A binder for this site had to reconcile two kinds of chemistry. Exposed aromatic and aliphatic side chains offered a surface to bury, but they lay among charged groups, which give up their water at a cost unless a suitable partner replaces it.

The target was a response regulatory domain-containing protein from Chloroflexota, possibly a single domain of it: MMTKTVQALIIDDDAYNVYVMERFLDKENISYVTIGDTSNLEDELDRCEQIDLVLLDLEMPHKDGYEVIDILKERYGDSVPIVACTVHTAEINRARKIGFSGFIAKPLDMDRFSDQISRILSGEEIWEAR

The starting design was an 82-residue helical minibinder: SEEERRRERDRRNRERAEQYAREFDEIANRPDLSDEERRRRYRERLIEFAEFAHEWRRTGEPDSEEYRLELGKRGLDYLLDL

Here is the predicted structure of the unmutated complex.
Amino acid sequence: MMTKTVQALIIDDDAYNVYVMERFLDKENISYVTIGDTSNLEDELDRCEQIDLVLLDLEMPHKDGYEVIDILKERYGDSVPIVACTVHTAEINRARKIGFSGFIAKPLDMDRFSDQISRILSGEEIWEAR
Amino acid sequence: SEEERRRERDRRNRERAEQYAREFDEIANRPDLSDEERRRRYRERLIEFAEFAHEWRRTGEPDSEEYRLELGKRGLDYLLDL
């Protein structure tokens, strides 16, 4: 394995969006854990080991991303960037105020993703509505 | 009836998805495109498909999800192999 120190957490209930994220992360040699159902979120998080980055969708049926962000911040503190990845680009200002570390619009762009992830992992905040 | 309206929407969505599938195939099989141009066109079409698929999932019938997902996966896999 070329790298085993970087692992992303994907929280998104849309199987296609998850597939896209997984394929893009594969190209970056980043491993991932996927949570597609937030009904038992804390139990799922207890099974996660090292998480270096969270990619979180804002629209989900049981707990939305704004409920989820509070749980994630309590568990990971400020050391793990939590980035909103969503089609709801009008939410960028609200996400900034609530304490997300960044915002990436869907659909994800394969030509921009590598740079976006590299910048996030270096500690930069990404706020891109498109 | 509501059932008839749902079937009409699903039919329209399936027809539109089949149009995307044909467009993906056309781009992939065009011999006159450079690799760069083929990738660019395919990427643009896949982004449009992703937007359509989001609308379909939000408003469509659950039993169409497998076809929507399979088509999207095939399209993405092809693009990433270019």

On the target, a helix presented Y16, Y19, V20 and F24 alongside the basic R23 and K27. Loops supplied the acidic D13 and D14, and a stretch holding P107, D109, M110 and D111. The binder faced these with its second and third helices. All structures and effects described here were computed, with each model judged at its interface, and none was measured. Each design was compared with the parent sequence, the best one up to that point.

## Position 80

Changing L to D at position 80 was predicted to weaken binding greatly. The leucine, on the third helix, had rested against the target's R23, K27 and M110. Aspartate formed salt bridges with R23 and K27 but left M110, while binder L76 lost target F24. Exposed ion pairs apparently could not repay the loss of nonpolar contact.

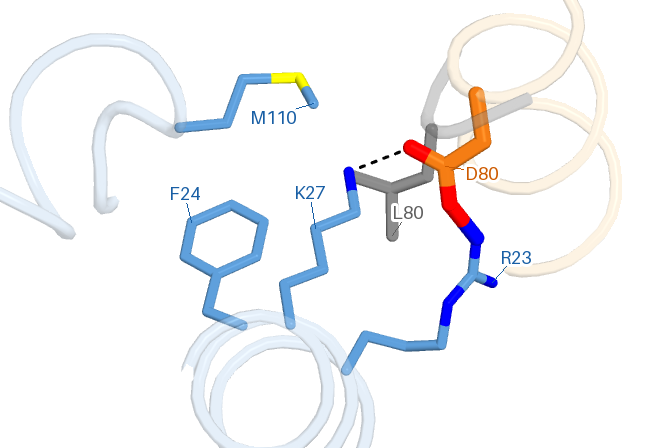
L to D at position 80 near target R23, F24, K27 and M110, with the old side chain gray, the new one orange and target residues blue. The close-ups each come from a single predicted structure, whose polar contacts are dashed; the discussion ignores those that don't recur across predictions.

## Positions 43 and 79

R to V at position 43, with L to T at position 79, was far inferior by the score. No reliable bound arrangement emerged. In the parent sequence, R43 on the second helix had paired with target D109 and D111, and L79 on the third had covered target M110. Either loss could have been responsible.

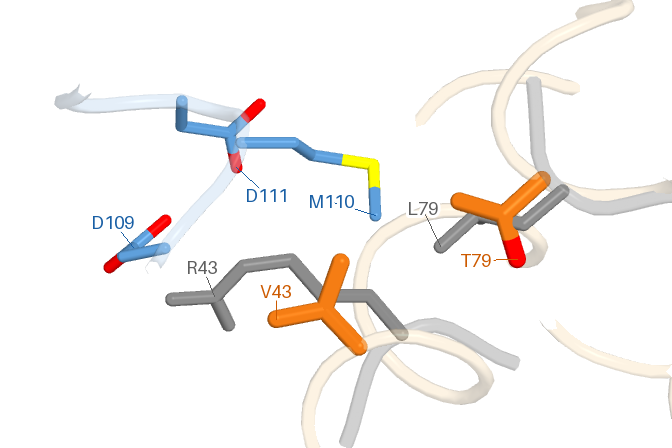
R to V at position 43 and L to T at position 79, with target D109, M110 and D111.

## Position 43

On its own, R to N at position 43 was predicted to boost binding. Hydrogen bonds to target D109 and D111 replaced the salt bridges, and binder I47 gained contact with D109. A compact amide may have suited this loop better than a long, flexible cation. This design became the parent sequence.

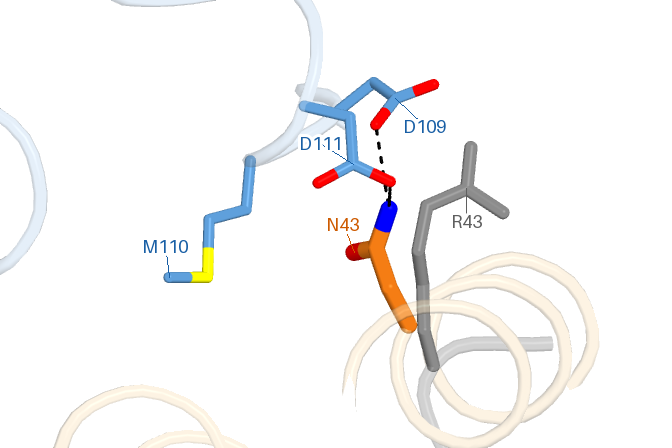
R to N at position 43, with target D109, M110 and D111.

## Position 57

R to K at position 57 left predicted binding essentially unchanged. Lysine kept the second helix's salt bridge to target D14, suggesting that either cation could serve, although binder R68 lost its contacts with target D14 and Y16. The change was not kept.

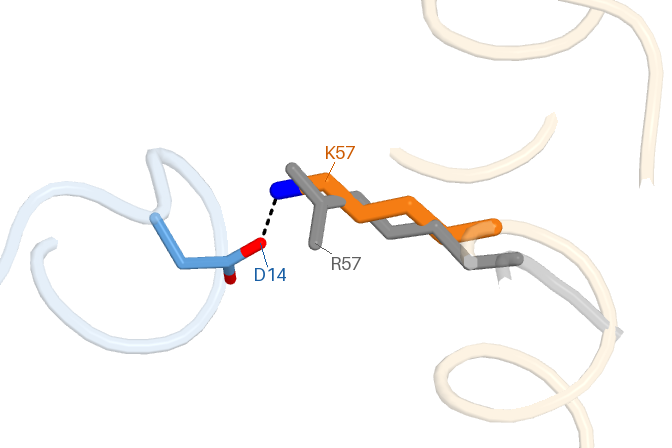
R to K at position 57, with target D14.

## Positions 46 and 73

With L to W at position 46 and K to V at position 73, the design was expected to be a much weaker binder. The leucine had only grazed target Y16, whereas tryptophan reached V20. Valine still met target Y19, but binder R68 lost target D14 and Y16, and binder L69 lost A15. The bulky indole may have displaced the third helix, though its effect was not isolated.

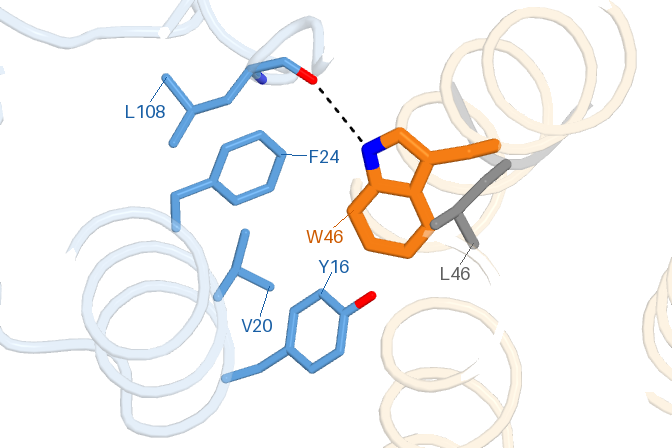
L to W at position 46, with target Y16, V20, F24 and L108.

## Positions 69, 73 and 76

The predicted effect of L to E at position 69, K to R at position 73 and L to Q at position 76 was strongly negative. The complex could not be modelled with confidence. The leucines had covered the target helix from A15 to F24, so making both polar probably stripped away much of the binder's hydrophobic face.

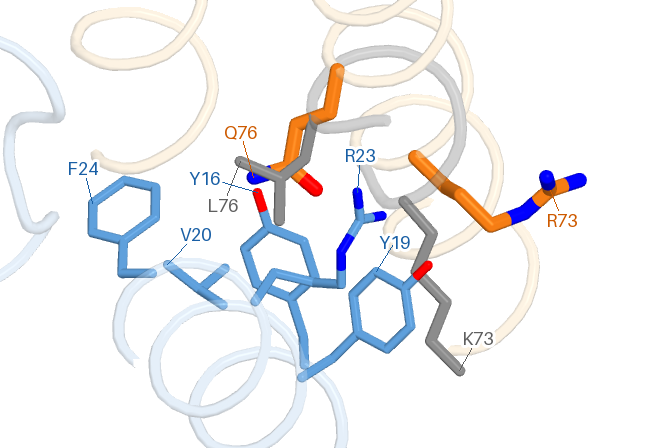
L to Q at position 76 and K to R at position 73, laid onto the earlier design's pose, with target Y16, Y19, V20, R23 and F24.

## Positions 17, 73 and 76

A to G at position 17, K to R at position 73 and L to V at position 76 together were predicted to strengthen binding. Position 17, on the first helix, had no lasting target contact, and arginine lay against target Y19 as lysine had. Valine gave up target V20 and F24, kept Y19 and R23, and gained Y16, which binder F49 and A53 now touched too. The smaller side chain may have let the helices settle around Y16, but the credit belonged to the set. All three changes entered the parent sequence.

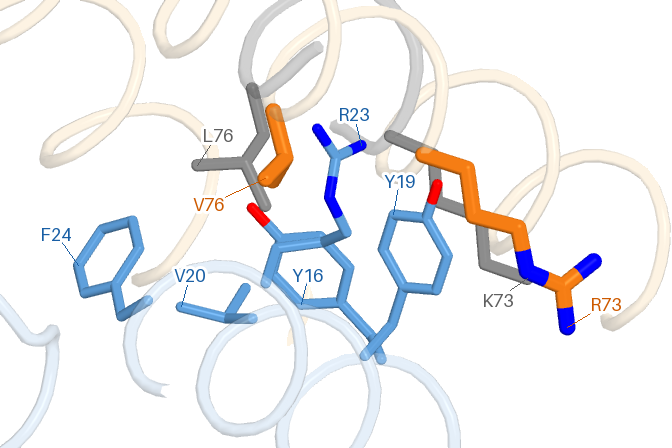
L to V at position 76 and K to R at position 73, with target Y16, Y19, V20, R23 and F24.

## Positions 47, 51 and 57

Combining I to R at position 47, E to P at position 51 and R to K at position 57 was inferior by the score. R47 added a hydrogen bond to the backbone of target P107, but P51 lost contact with that residue, and proline tends to distort a helix. K57 also lacked the bonds to target D13 that arginine made in this parent sequence.

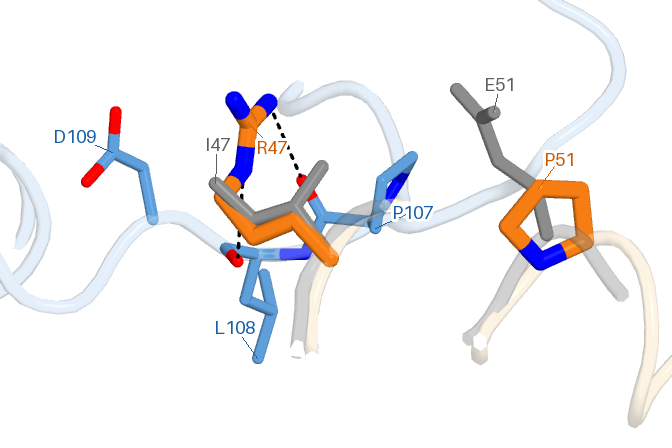
I to R at position 47 and E to P at position 51, with target P107, L108 and D109.

## Positions 46, 50 and 57

L to V at position 46, A to V at position 50 and R to Q at position 57 were predicted to diminish binding sharply. V46 lay clear of the target, and V50 met target Y16 and P107 as alanine had. Glutamine lost target D13 and merely brushed D14, whose salt bridge to binder R68 also disappeared. Poorer pairing of these acids and crowding at position 50 were both plausible causes.

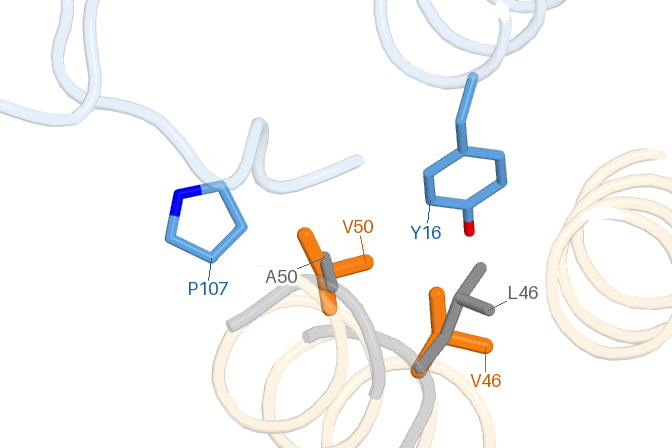
A to V at position 50 and L to V at position 46, with target Y16 and P107.

## Positions 69 and 80

L to F at position 69 with L to H at position 80 was about level by the score. Phenylalanine kept target A15 and Y16 and added Y19. Histidine kept target R23 but traded F24 and M110 for K27, with a backbone hydrogen bond. Gains and losses may have cancelled, and the parent sequence stayed.

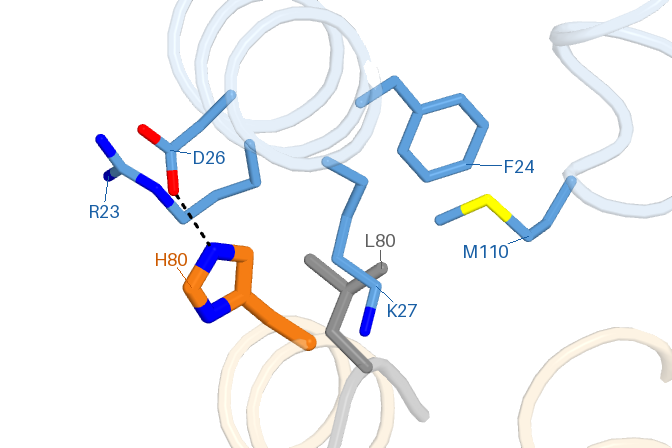
L to H at position 80, with target R23, F24, D26, K27 and M110.

## Positions 39, 43 and 77

R to M at position 39, N to Q at position 43 and D to E at position 77 gave what was expected to be a far weaker binder. No dependable complex was found. Methionine could not reproduce the salt bridge from R39 to target D111, and the other changes lengthened side chains that had bonded to target D109 and D111, and to Y19 and R23. Their separate costs were unknown.

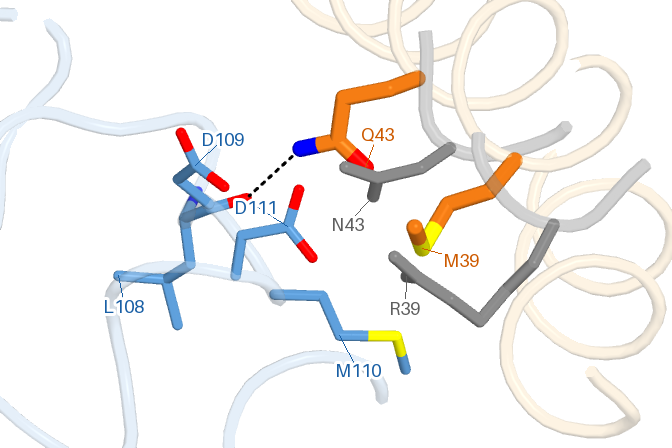
N to Q at position 43 and R to M at position 39, with target L108, D109, M110 and D111.

## Positions 50 and 68

For A to L at position 50 with R to Y at position 68, the predicted effect was negative. Tyrosine abandoned the salt bridge to target D14. Leucine kept target P107 but lost Y16, as did binder F49 and A53, suggesting that added bulk held the second helix away from the ring.

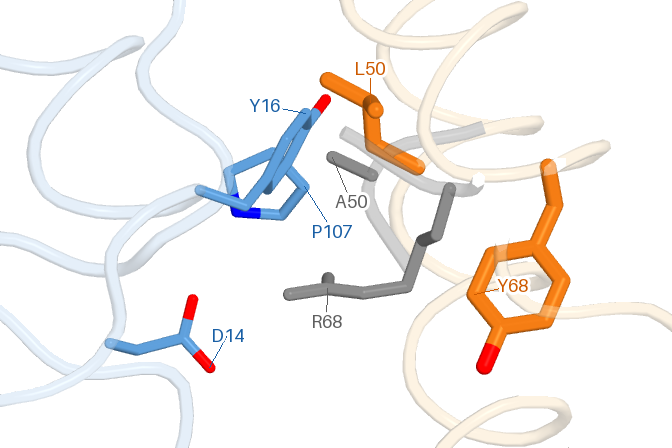
A to L at position 50 and R to Y at position 68, with target D14, Y16 and P107.

## Positions 50 and 61

A to G at position 50 with E to G at position 61 was superior by the score. Glycine only skimmed target Y16 and P107, and position 61, in a binder loop, had no persistent target contact before or after. The contacts did not explain the gain, though relief of crowding or a more relaxed loop could have contributed. Both changes were carried forward.

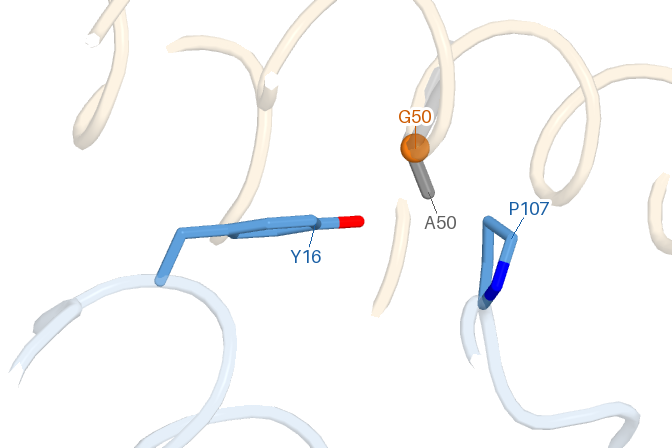
A to G at position 50, with target Y16 and P107.

## Positions 73, 77 and 79

R to H at position 73, D to M at position 77 and L to Q at position 79 were predicted to weaken binding severely. H73 still met target Y19, and Q79 still met M110. Methionine, however, lost the aspartate's hydrogen bond to target Y19 and salt bridge to R23. That loss, along with a polar amide against M110, may have accounted for the decline.

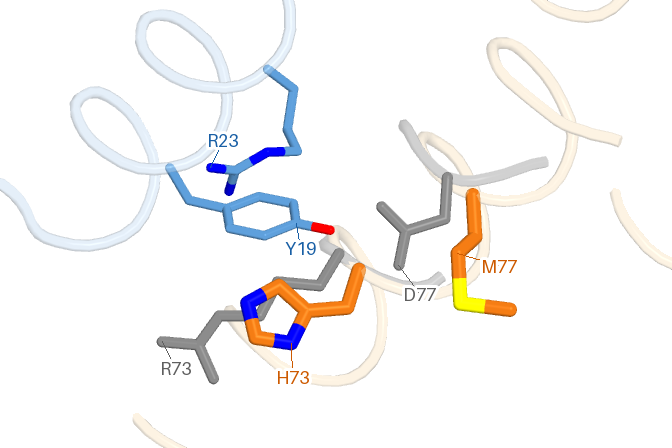
R to H at position 73 and D to M at position 77, with target Y19 and R23.

## Position 43 again

N to E at position 43 was predicted to diminish binding. Glutamate hydrogen-bonded to the backbone of target M110 but set a negative charge beside D109 and D111, where asparagine had donated hydrogen bonds. Repulsion was the likely cause.

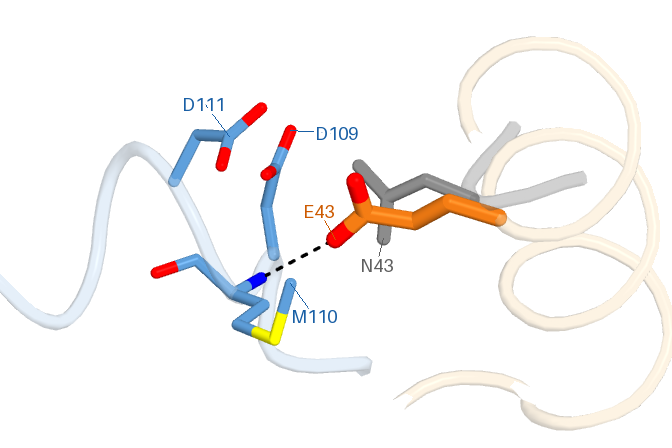
N to E at position 43, with target D109, M110 and D111.

## Positions 57, 73 and 77

A design with R to Y at position 57, R to W at position 73 and D to E at position 77 was greatly inferior by the score. Tyrosine hydrogen-bonded to target D13 but could not form a salt bridge. W73 and E77 both met target Y19, yet E77 no longer paired with R23. The loss of ion pairs at both ends of the site probably mattered.

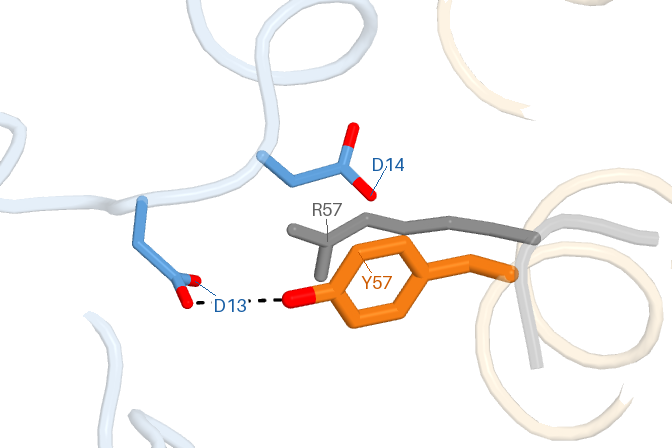
R to Y at position 57, with target D13 and D14.

## Positions 50 and 76

Reverting G to A at position 50 and V to L at position 76 was expected to give a much weaker binder. Alanine touched target P107, and leucine regained V20 and F24, but binder positions 53 and 76 both lost target Y16. This supported the inference that small side chains, at one or both positions, allowed a closer fit around that tyrosine.

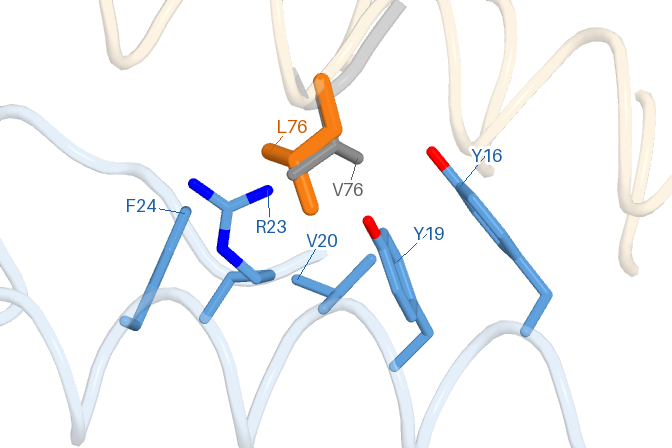
V to L at position 76, with target Y16, Y19, V20, R23 and F24.

## Positions 69 and 73

L to E at position 69 with R to Y at position 73 had a negative predicted effect. Y73 reached target Y16 as well as Y19, but glutamate lost Y16 and kept only a glancing contact with A15. The added aromatic contact apparently did not compensate for a charge on the nonpolar face.

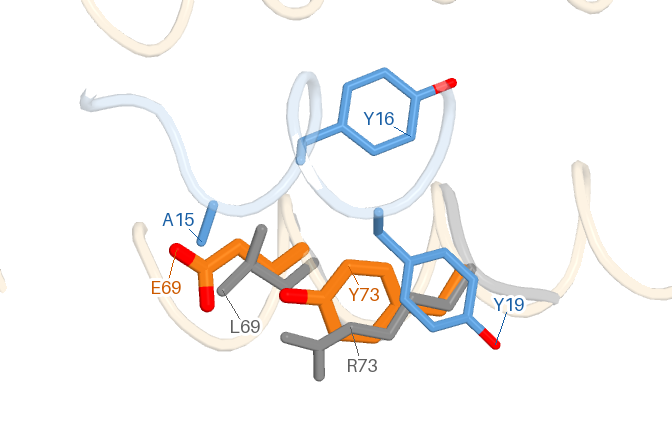
R to Y at position 73 and L to E at position 69, with target A15, Y16 and Y19.

## What the predictions favored

The best design carried G17, N43, G50, G61, R73 and V76. It was far superior to the start by the score, and its interface was modelled with confidence: SEEERRRERDRRNRERGEQYAREFDEIANRPDLSDEERRRRYNERLIEFGEFAHEWRRTGGPDSEEYRLELGRRGVDYLLDL

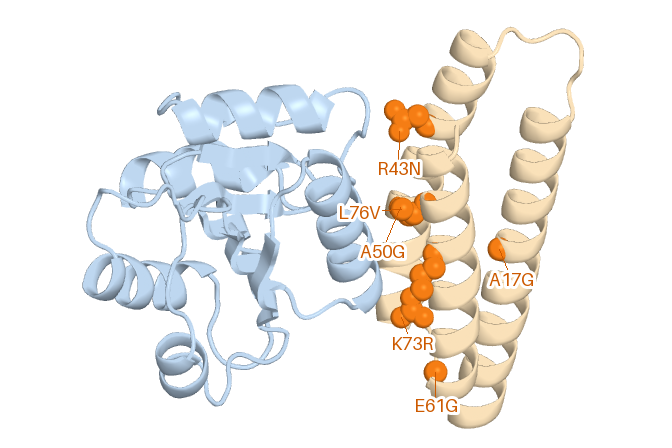
The whole final complex, with the target pale blue, the binder pale orange and side chains that differ from the start as orange spheres.

The predictions favored a close-fitting nonpolar center, with binder F49, A53, L69 and V76 around target Y16, and small residues at positions 50 and 76. Binder R73 lay against target Y19, I47 and E51 against P107, and the leucines at 79 and 80 against M110.

At the edges, they favored polar partners of suitable length: a short amide at binder position 43 for target D109 and D111, cations at 39, 57 and 68 for D111, D13 and D14, and aspartate at 77 for Y19 and R23. The clearest things to avoid, each tested alone, were an acid at position 43 and an acid in place of the leucine at 80, even one that formed salt bridges. Bulk at 50, polar residues at 69 or 79, and removal of the edge ion pairs also appeared unfavorable, though only in combination with other changes.